Our target is thioredoxin, a small protein from a family known for thiol–disulfide exchange. The site we care about is a stretch of its loops and an adjoining helix.

Here is the target: MKLLKFKQNNCTPCKMVDQFIVEDLKTDADETLILFSGDKRADELAAKYGVMQTPTLVLVGDNEEVIDIVRGVGQAKIRGIFEKRGLI

And here is our starting minibinder, 70 residues long: GPFPKSDKDLDAREALTLFARISSLASSPEAAREARENGEVPRLRRDVARVKNPLARESLEAKLRRLEAQ

The two are predicted to dock like this:
């Protein structure tokens, strides 16, 4: 399993979630993917998983299947998807 | 009248292009105002309505409503 974190530059909700993950959860996602920054892989993965807002966390299985998605800044749901990944 | 044919013809790549444009407009109040005045927001609304994936479509529609409310 991998936990993917989709974000944008100049995104206040993204900064709020990053702060919660680092300071409260003491961890980070397996990959951080910055949209619309010239990183074609990040944009392709966003299209693949239907990511249309940031921040968005996507937990993918070993066969690239979507196990869970958390959209937005809700701390309880963010904690839950990190727990499912085993990072906390 | 006749049932409309499928008008949900935009794929995930096209939806992402709409997301990129809407995100750009959301980051600039001047650009958002100009887009509301020059007909771009109505065109984006029509394009977003064509997005195949219903969750993507709903998310983009919500973002457009925020632009329209500014």
């Amino acid at each position: 399993m991998k936990l993917l974190k989709f974000k944008q530059n100049n995104c206040t909700p993204c900064k709020m979630v990053d702060q919660f993950i680092v300071e409260d959860l003491k961890t980070d996602a397996d990959e951080t993917l910055i949209l619309f920054s010239g990183d074609k892989r990040a944009d392709e993965l966003a299209a693949k998983y239907g990511v249309m807002q940031t921040p968005t966390l996507v937990l993918v299985g070993d066969n690239e299947e979507v196990i869970d998605i958390v959209r937005g800044v809700g701390q309880a749901k963010i904690r839950g998807i990190f727990e499912k990944r085993g990072l906390i | 009248g006749p049932f409309p044919k499928s008008d949900k013809d935009l794929d995930a790549r096209e939806a992402l292009t709409l997301f990129a444009r809407i995100s750009s407009l959301a980051s600039s109040p001047e650009a958002a105002r100009e887009a509301r005045e020059n007909g771009e927001v109505p065109r984006l609304r029509r394009d977003v309505a064509r997005v195949k994936n219903p969750l993507a479509r709903e998310s983009l529609e919500a973002k457009l409503r925020r632009l329209e409310a500014q």

The binder's first and fourth helices face a largely hydrophobic patch, made of the target's loop residues F36, V51, M52 and Q53 and its helical residues D43 and A47. Every structure and outcome here is computed, not measured, with each effect coming from a comparison of predicted interfaces. All replacements are in the binder, and each variant is built on the best design so far, the incumbent.

## Variant 1: F19→I and A56→I

On the first helix, F19 nestles against the target's F36, V51, M52 and Q53, while A56, on the fourth, grazes M52. With isoleucine at both positions, the binder is predicted to be looser, so we keep the starting design. No reliable pose emerges, and we cannot divide the blame.

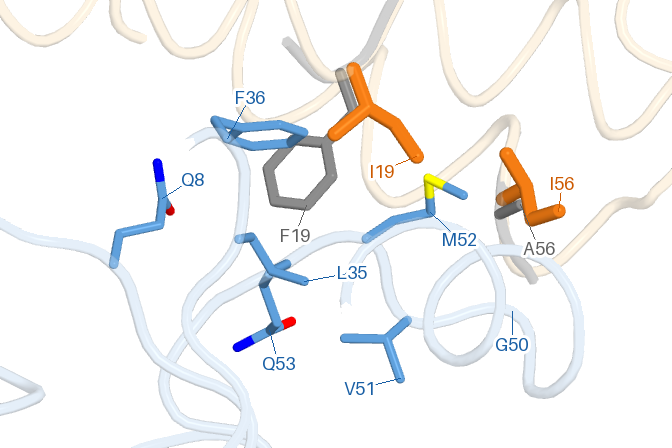
Here are F19→I and A56→I on the incumbent's pose near target F36, M52 and Q53, with old side chains gray, new ones orange and target residues blue. Throughout, dashed lines are the polar contacts of just the one model drawn; the text follows the consensus of the predictions, so the two can differ.

## Variant 2: A12→P and L16→M

Both sit on the first helix, where A12 touches the target's A47 and L16 touches its F36, D43 and M52. Once these replacements are made, the modelled interaction is strengthened, and both carry forward.

P12 still meets A47, while M16 keeps leucine's partners and adds target A46 and A47. Elsewhere, binder F19, L55 and S59 gain packing against target L35, R71 and M52, respectively. Methionine's flexible reach may help, but neither replacement is tested alone.

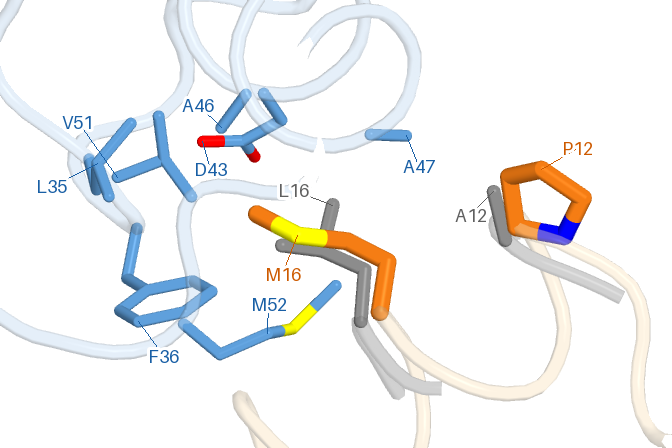
We see A12→P and L16→M beside target F36, D43, A46, A47 and M52.

## Variant 3: A15→P and S59→A

A15, on the first helix, rests on target M52. S59, on the fourth, touches M52 and hydrogen-bonds to target Q53. Judged against the incumbent, this pair gives greatly diminished predicted binding, with no dependable pose. Proline may distort the helix, and alanine removes a bonding hydroxyl, so either could be responsible.

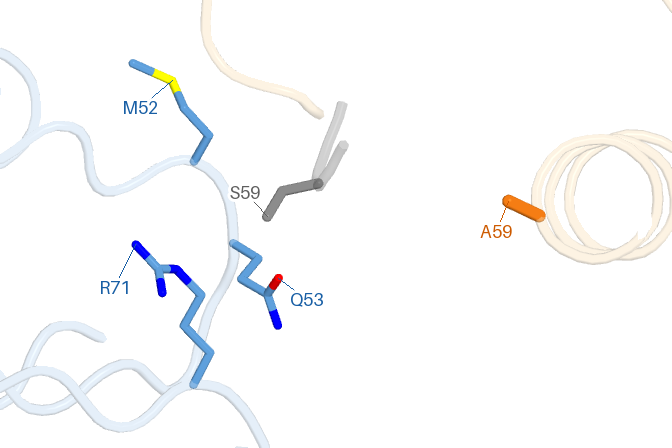
S59→A appears on the incumbent's pose with target M52, Q53 and R71.

## Variant 4: F19→I

F19 now contacts the target's L35, F36, V51, M52 and Q53. Basically, isoleucine here pushes expected binding sharply downward. There is no trustworthy pose to inspect, but a short, branched side chain probably cannot span these loops as the ring does.

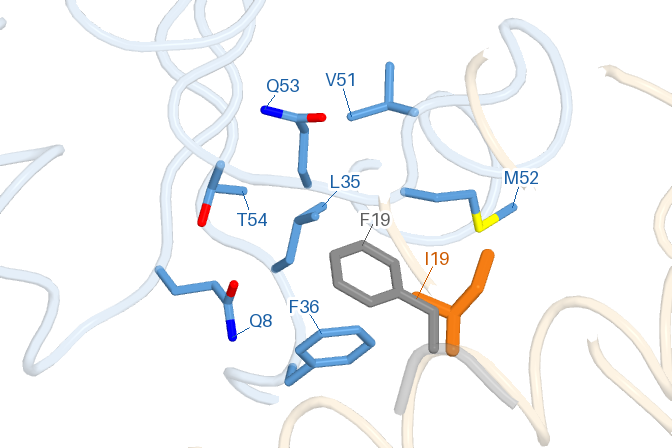
F19→I is laid onto the incumbent's pose among target L35, F36, M52 and Q53.

## Variant 5: F19→M and S23→N

Next we change that same ring together with S23, a turn along, which hydrogen-bonds to target Q8 and touches target F36. The prediction is a much looser binder, without a settled pose. Methionine may be a poor substitute for a flat ring, though asparagine could also contribute.

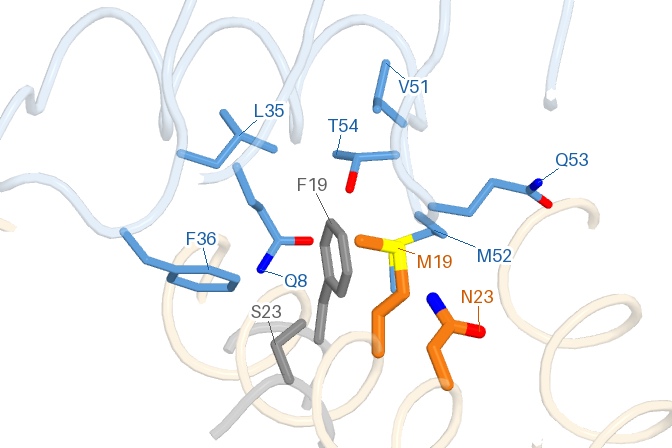
F19→M and S23→N are shown with target Q8, F36 and M52.

## Variant 6: S59→Q

S59, remember, lies against target M52 and bonds to Q53. With glutamine in place, the modelled interaction is greatly strengthened, and we have a new incumbent.

Q59 hydrogen-bonds to the backbone of target G50 and M52, and packs against M52 and R71. Its longer amide side chain apparently reaches loop backbone that serine cannot, outweighing the loss of the Q53 bond and of binder L55's packing on R71.

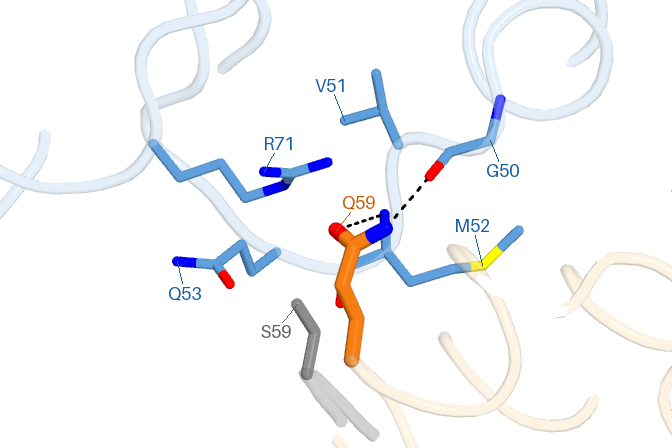
S59→Q faces target G50, M52, Q53 and R71.

## Variant 7: A20→V

A20, on the first helix, sets its methyl group against target F36. Compared with the incumbent, valine is predicted to bind far more weakly, and its placement is uncertain. The likely reason is that there is little spare room beside F36.

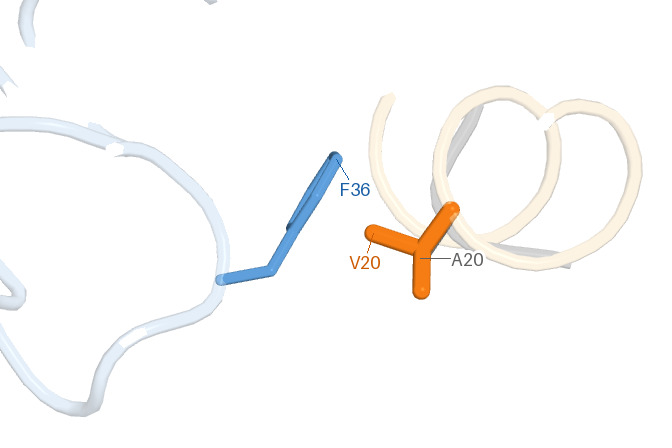
A20→V sits on the incumbent's pose beside target F36.

## Variant 8: F19→R

We return to F19, between the target loops carrying F36 and M52. Arginine drives computed binding steeply down, leaving no convincing pose. Presumably its charge is costly to bury among such nonpolar neighbours.

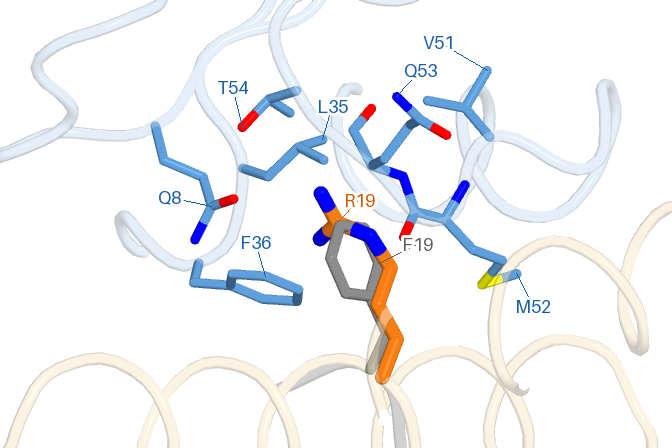
F19→R is overlaid on the incumbent's pose near target L35, F36 and M52.

## Variant 9: F19→I

This replacement now comes with Q59 present, and F19 still touches the same target residues. The binder is predicted to be far looser, again without a clear pose. Glutamine's backbone bonds seem unable to make up for the ring.

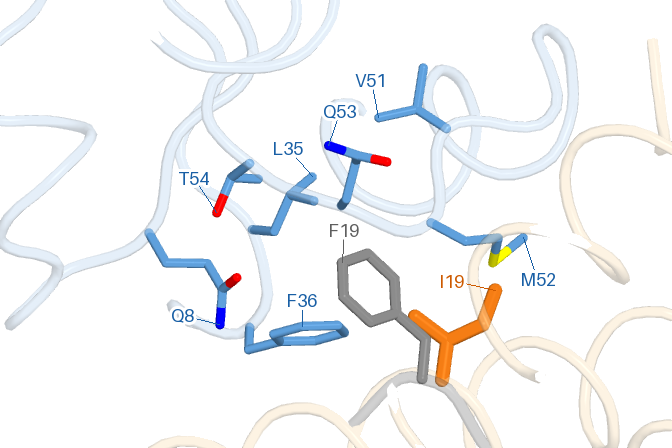
We see F19→I on the incumbent's pose with target F36, V51, M52 and Q53.

## Variant 10: L60→E

L60, on the fourth helix, leans on target M52. Once it becomes glutamate, the modelled interaction is badly undermined and no firm pose remains. A carboxylate probably makes a poor partner for that hydrophobic methionine.

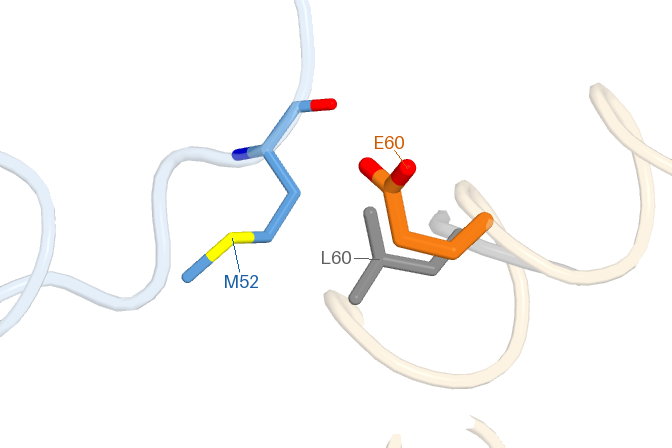
L60→E is placed on the incumbent's pose next to target M52.

## Variant 11: L55→Y and A56→P

On the same helix, L55 only brushes target R71, and A56 now rests against target M52. Against the incumbent, the pair confers much poorer predicted binding and no reliable pose. Proline might disturb the helical backbone, but this variant cannot separate the two effects.

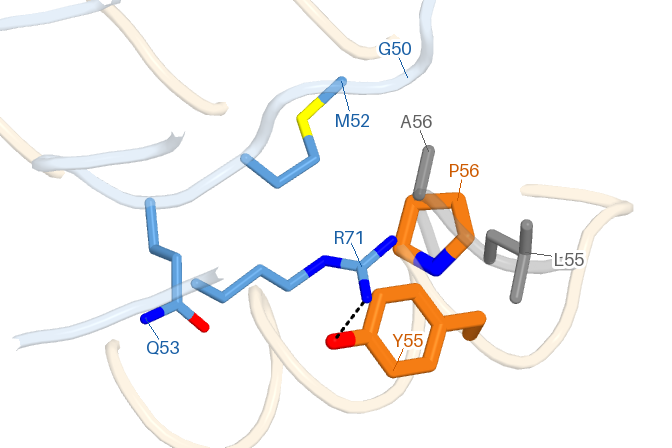
L55→Y and A56→P appear with target G50, M52, Q53 and R71.

## Variant 12: L55→Y

Now only L55 changes, with its glancing touch on target R71. Tyrosine pushes expected binding downward. Yet it both packs against R71 and hydrogen-bonds to it, so the contacts do not explain the loss. The previous variant's larger drop suggests that A56→P did additional harm.

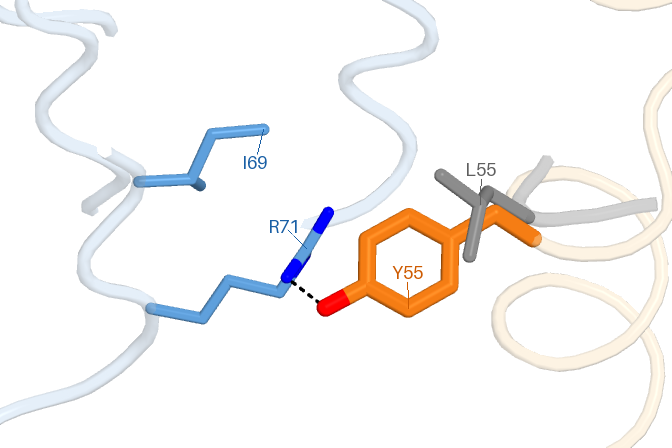
L55→Y is shown beside target I69 and R71.

## Variant 13: P12→Y

Back on the first helix, P12 touches target A47. With tyrosine, the binder is predicted to be much looser.

Y12 contacts target A46, A47 and V51 and bonds to V51's backbone, but the pose shifts. Binder R13, M16 and N53 find new contacts, while A15 loses target M52 and M16 loses target D43 and A46. The bulky ring seems to gain its contacts by displacing a better arrangement.

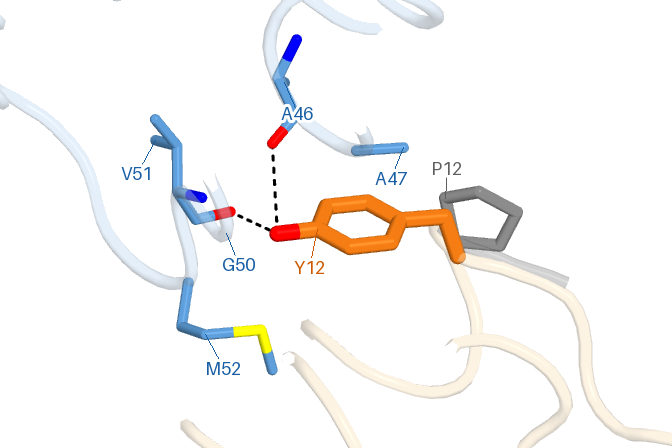
P12→Y is shown near target A46, A47 and V51, with the old binder laid onto the new pose.

## Variant 14: F19→I and L55→M

F19 bridges the target's loops, and L55 skims its R71. After both replacements, the computed interaction is severely weakened, with no dependable pose. F19→I alone did similar damage, so we learn little about methionine at 55.

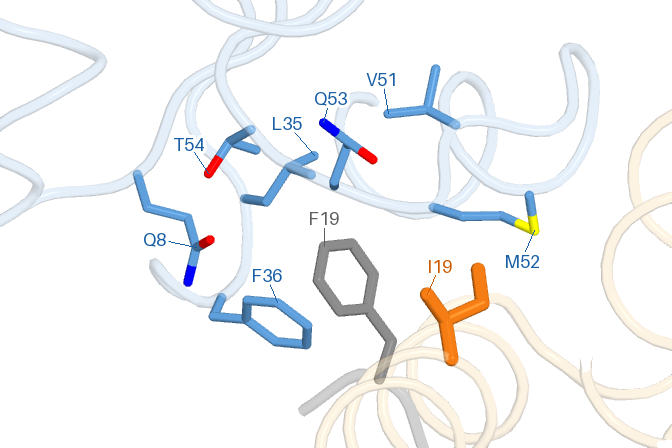
F19→I appears among target L35, F36, M52 and Q53.

## Variant 15: F19→W

Here tryptophan takes phenylalanine's place against target L35, F36 and V51 through Q53. Judged against the incumbent, it greatly diminishes predicted binding, and the pose is unresolved. Being aromatic is apparently not enough, and the larger ring may simply not fit.

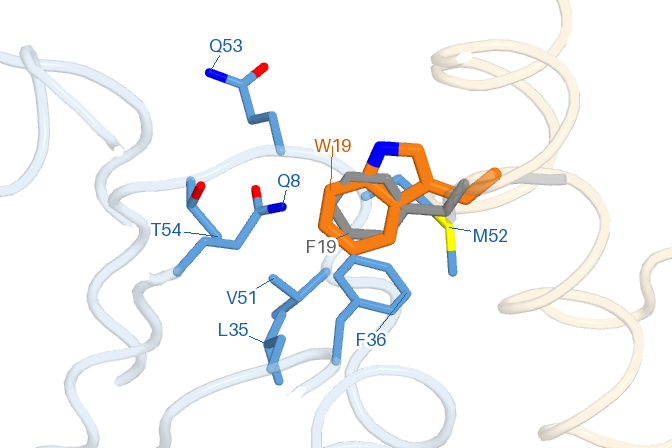
F19→W is drawn with target L35, F36, V51, M52 and Q53.

## Variant 16: A20→I

A20's partner is still target F36. Isoleucine sends expected binding far downward, with no credible pose. As with valine, crowding is plausible, and both side chains also suit a helix less well than alanine.

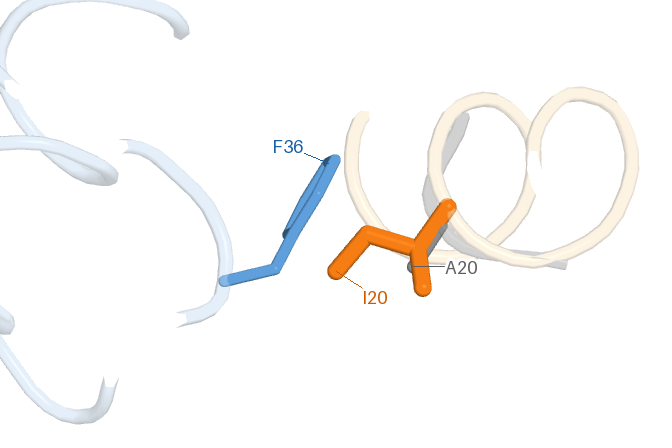
A20→I is set on the incumbent's pose by target F36.

## Variant 17: M16→I and A56→S

M16 spans target F36, D43, A46, A47 and M52, and A56 also touches M52. The prediction is a looser binder.

I16 keeps only A46 and A47, while S56 still meets M52. Binder S23 gains packing on F36, but Q59 loses its backbone bonds and its contact with target R71. Those losses probably matter, though we cannot pin the outcome on either replacement.

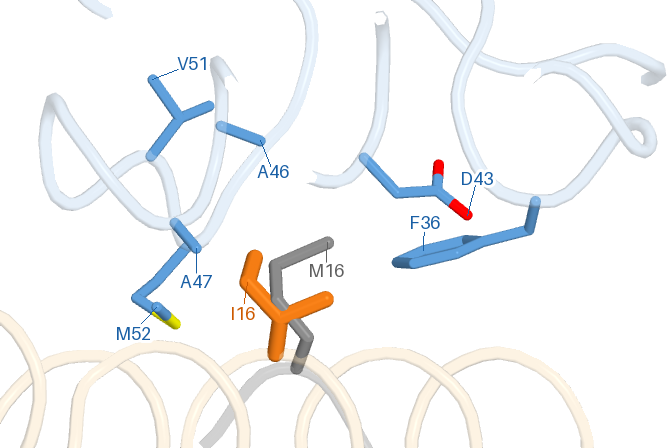
M16→I faces target F36, D43, A46, A47 and M52.

## Variant 18: L55→Q

L55 still hardly reaches target R71. Once it becomes glutamine, the modelled interaction is strengthened, and we keep the replacement. Q55 hydrogen-bonds to R71. Since tyrosine did too, the advantage may lie in making that bond with a slimmer, more flexible side chain.

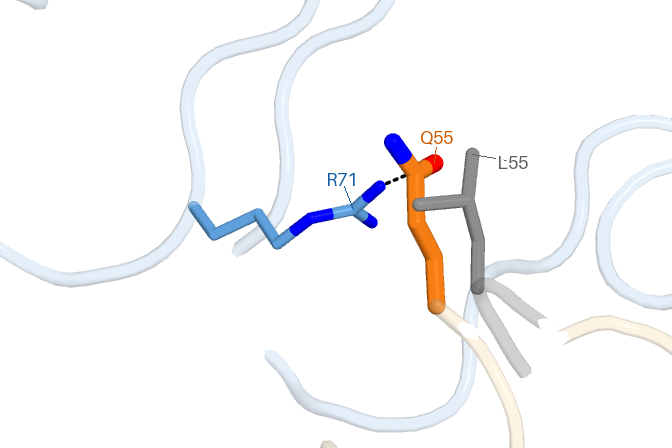
L55→Q is shown with target R71.

## Variant 19: R13→M

R13, on the first helix, has no consistent contact with the target. Relative to the incumbent, methionine confers improved predicted binding, so it stays. M13 packs against target E44 and A47, probably extending the nonpolar contact along the target's helix.

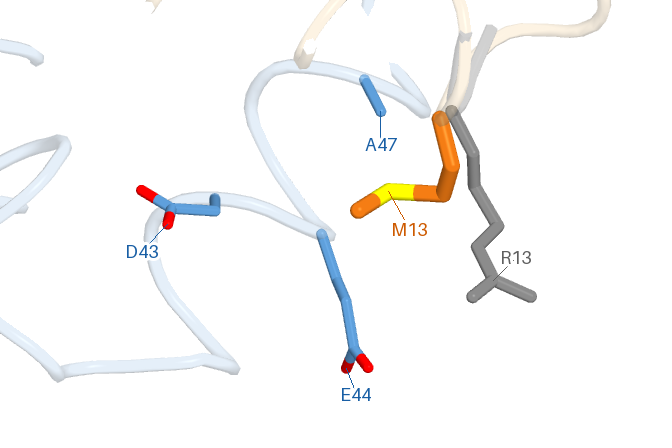
R13→M appears beside target D43, E44 and A47.

## What the predictions favor

Our best design carries A12→P, R13→M, L16→M, L55→Q and S59→Q. Its interface is confidently modelled, and it is predicted to bind far better than the start.

Here is its sequence: GPFPKSDKDLDPMEAMTLFARISSLASSPEAAREARENGEVPRLRRDVARVKNPQAREQLEAKLRRLEAQ

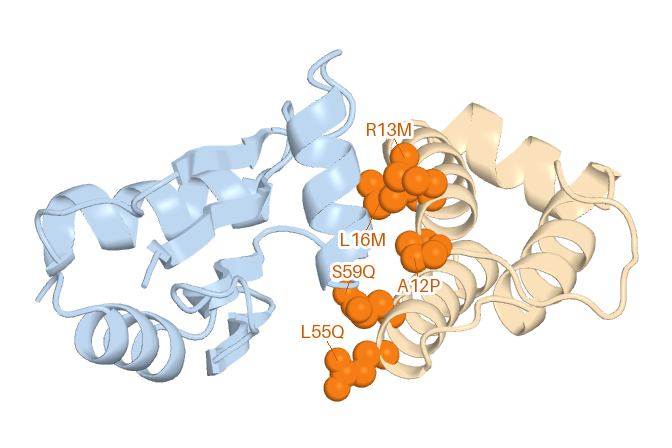
The whole final complex shows the target in pale blue and the binder in pale orange, with side chains that differ from the start as orange spheres.

So what does this target want? On the binder's first helix, the predictions favor phenylalanine at 19 between the target's loops, small alanine at 20 against F36, and flexible methionines at 13 and 16 along the target's helix. They also favor a compact residue at 12, and the design retains serine at 23, bonded to target Q8.

On the fourth helix, they favor glutamine at 59, which in the final model bonds to the backbone of target G50, M52 and Q53 as well as to R71, and another glutamine at 55 for R71. Binder A15, A56 and L60 give target M52 nonpolar surroundings.

They argue against replacing F19, enlarging A20, putting tyrosine at 12 or 55, or putting a negative charge at 60. Proline at 15 or 56 also looks risky, although we see each only alongside another replacement.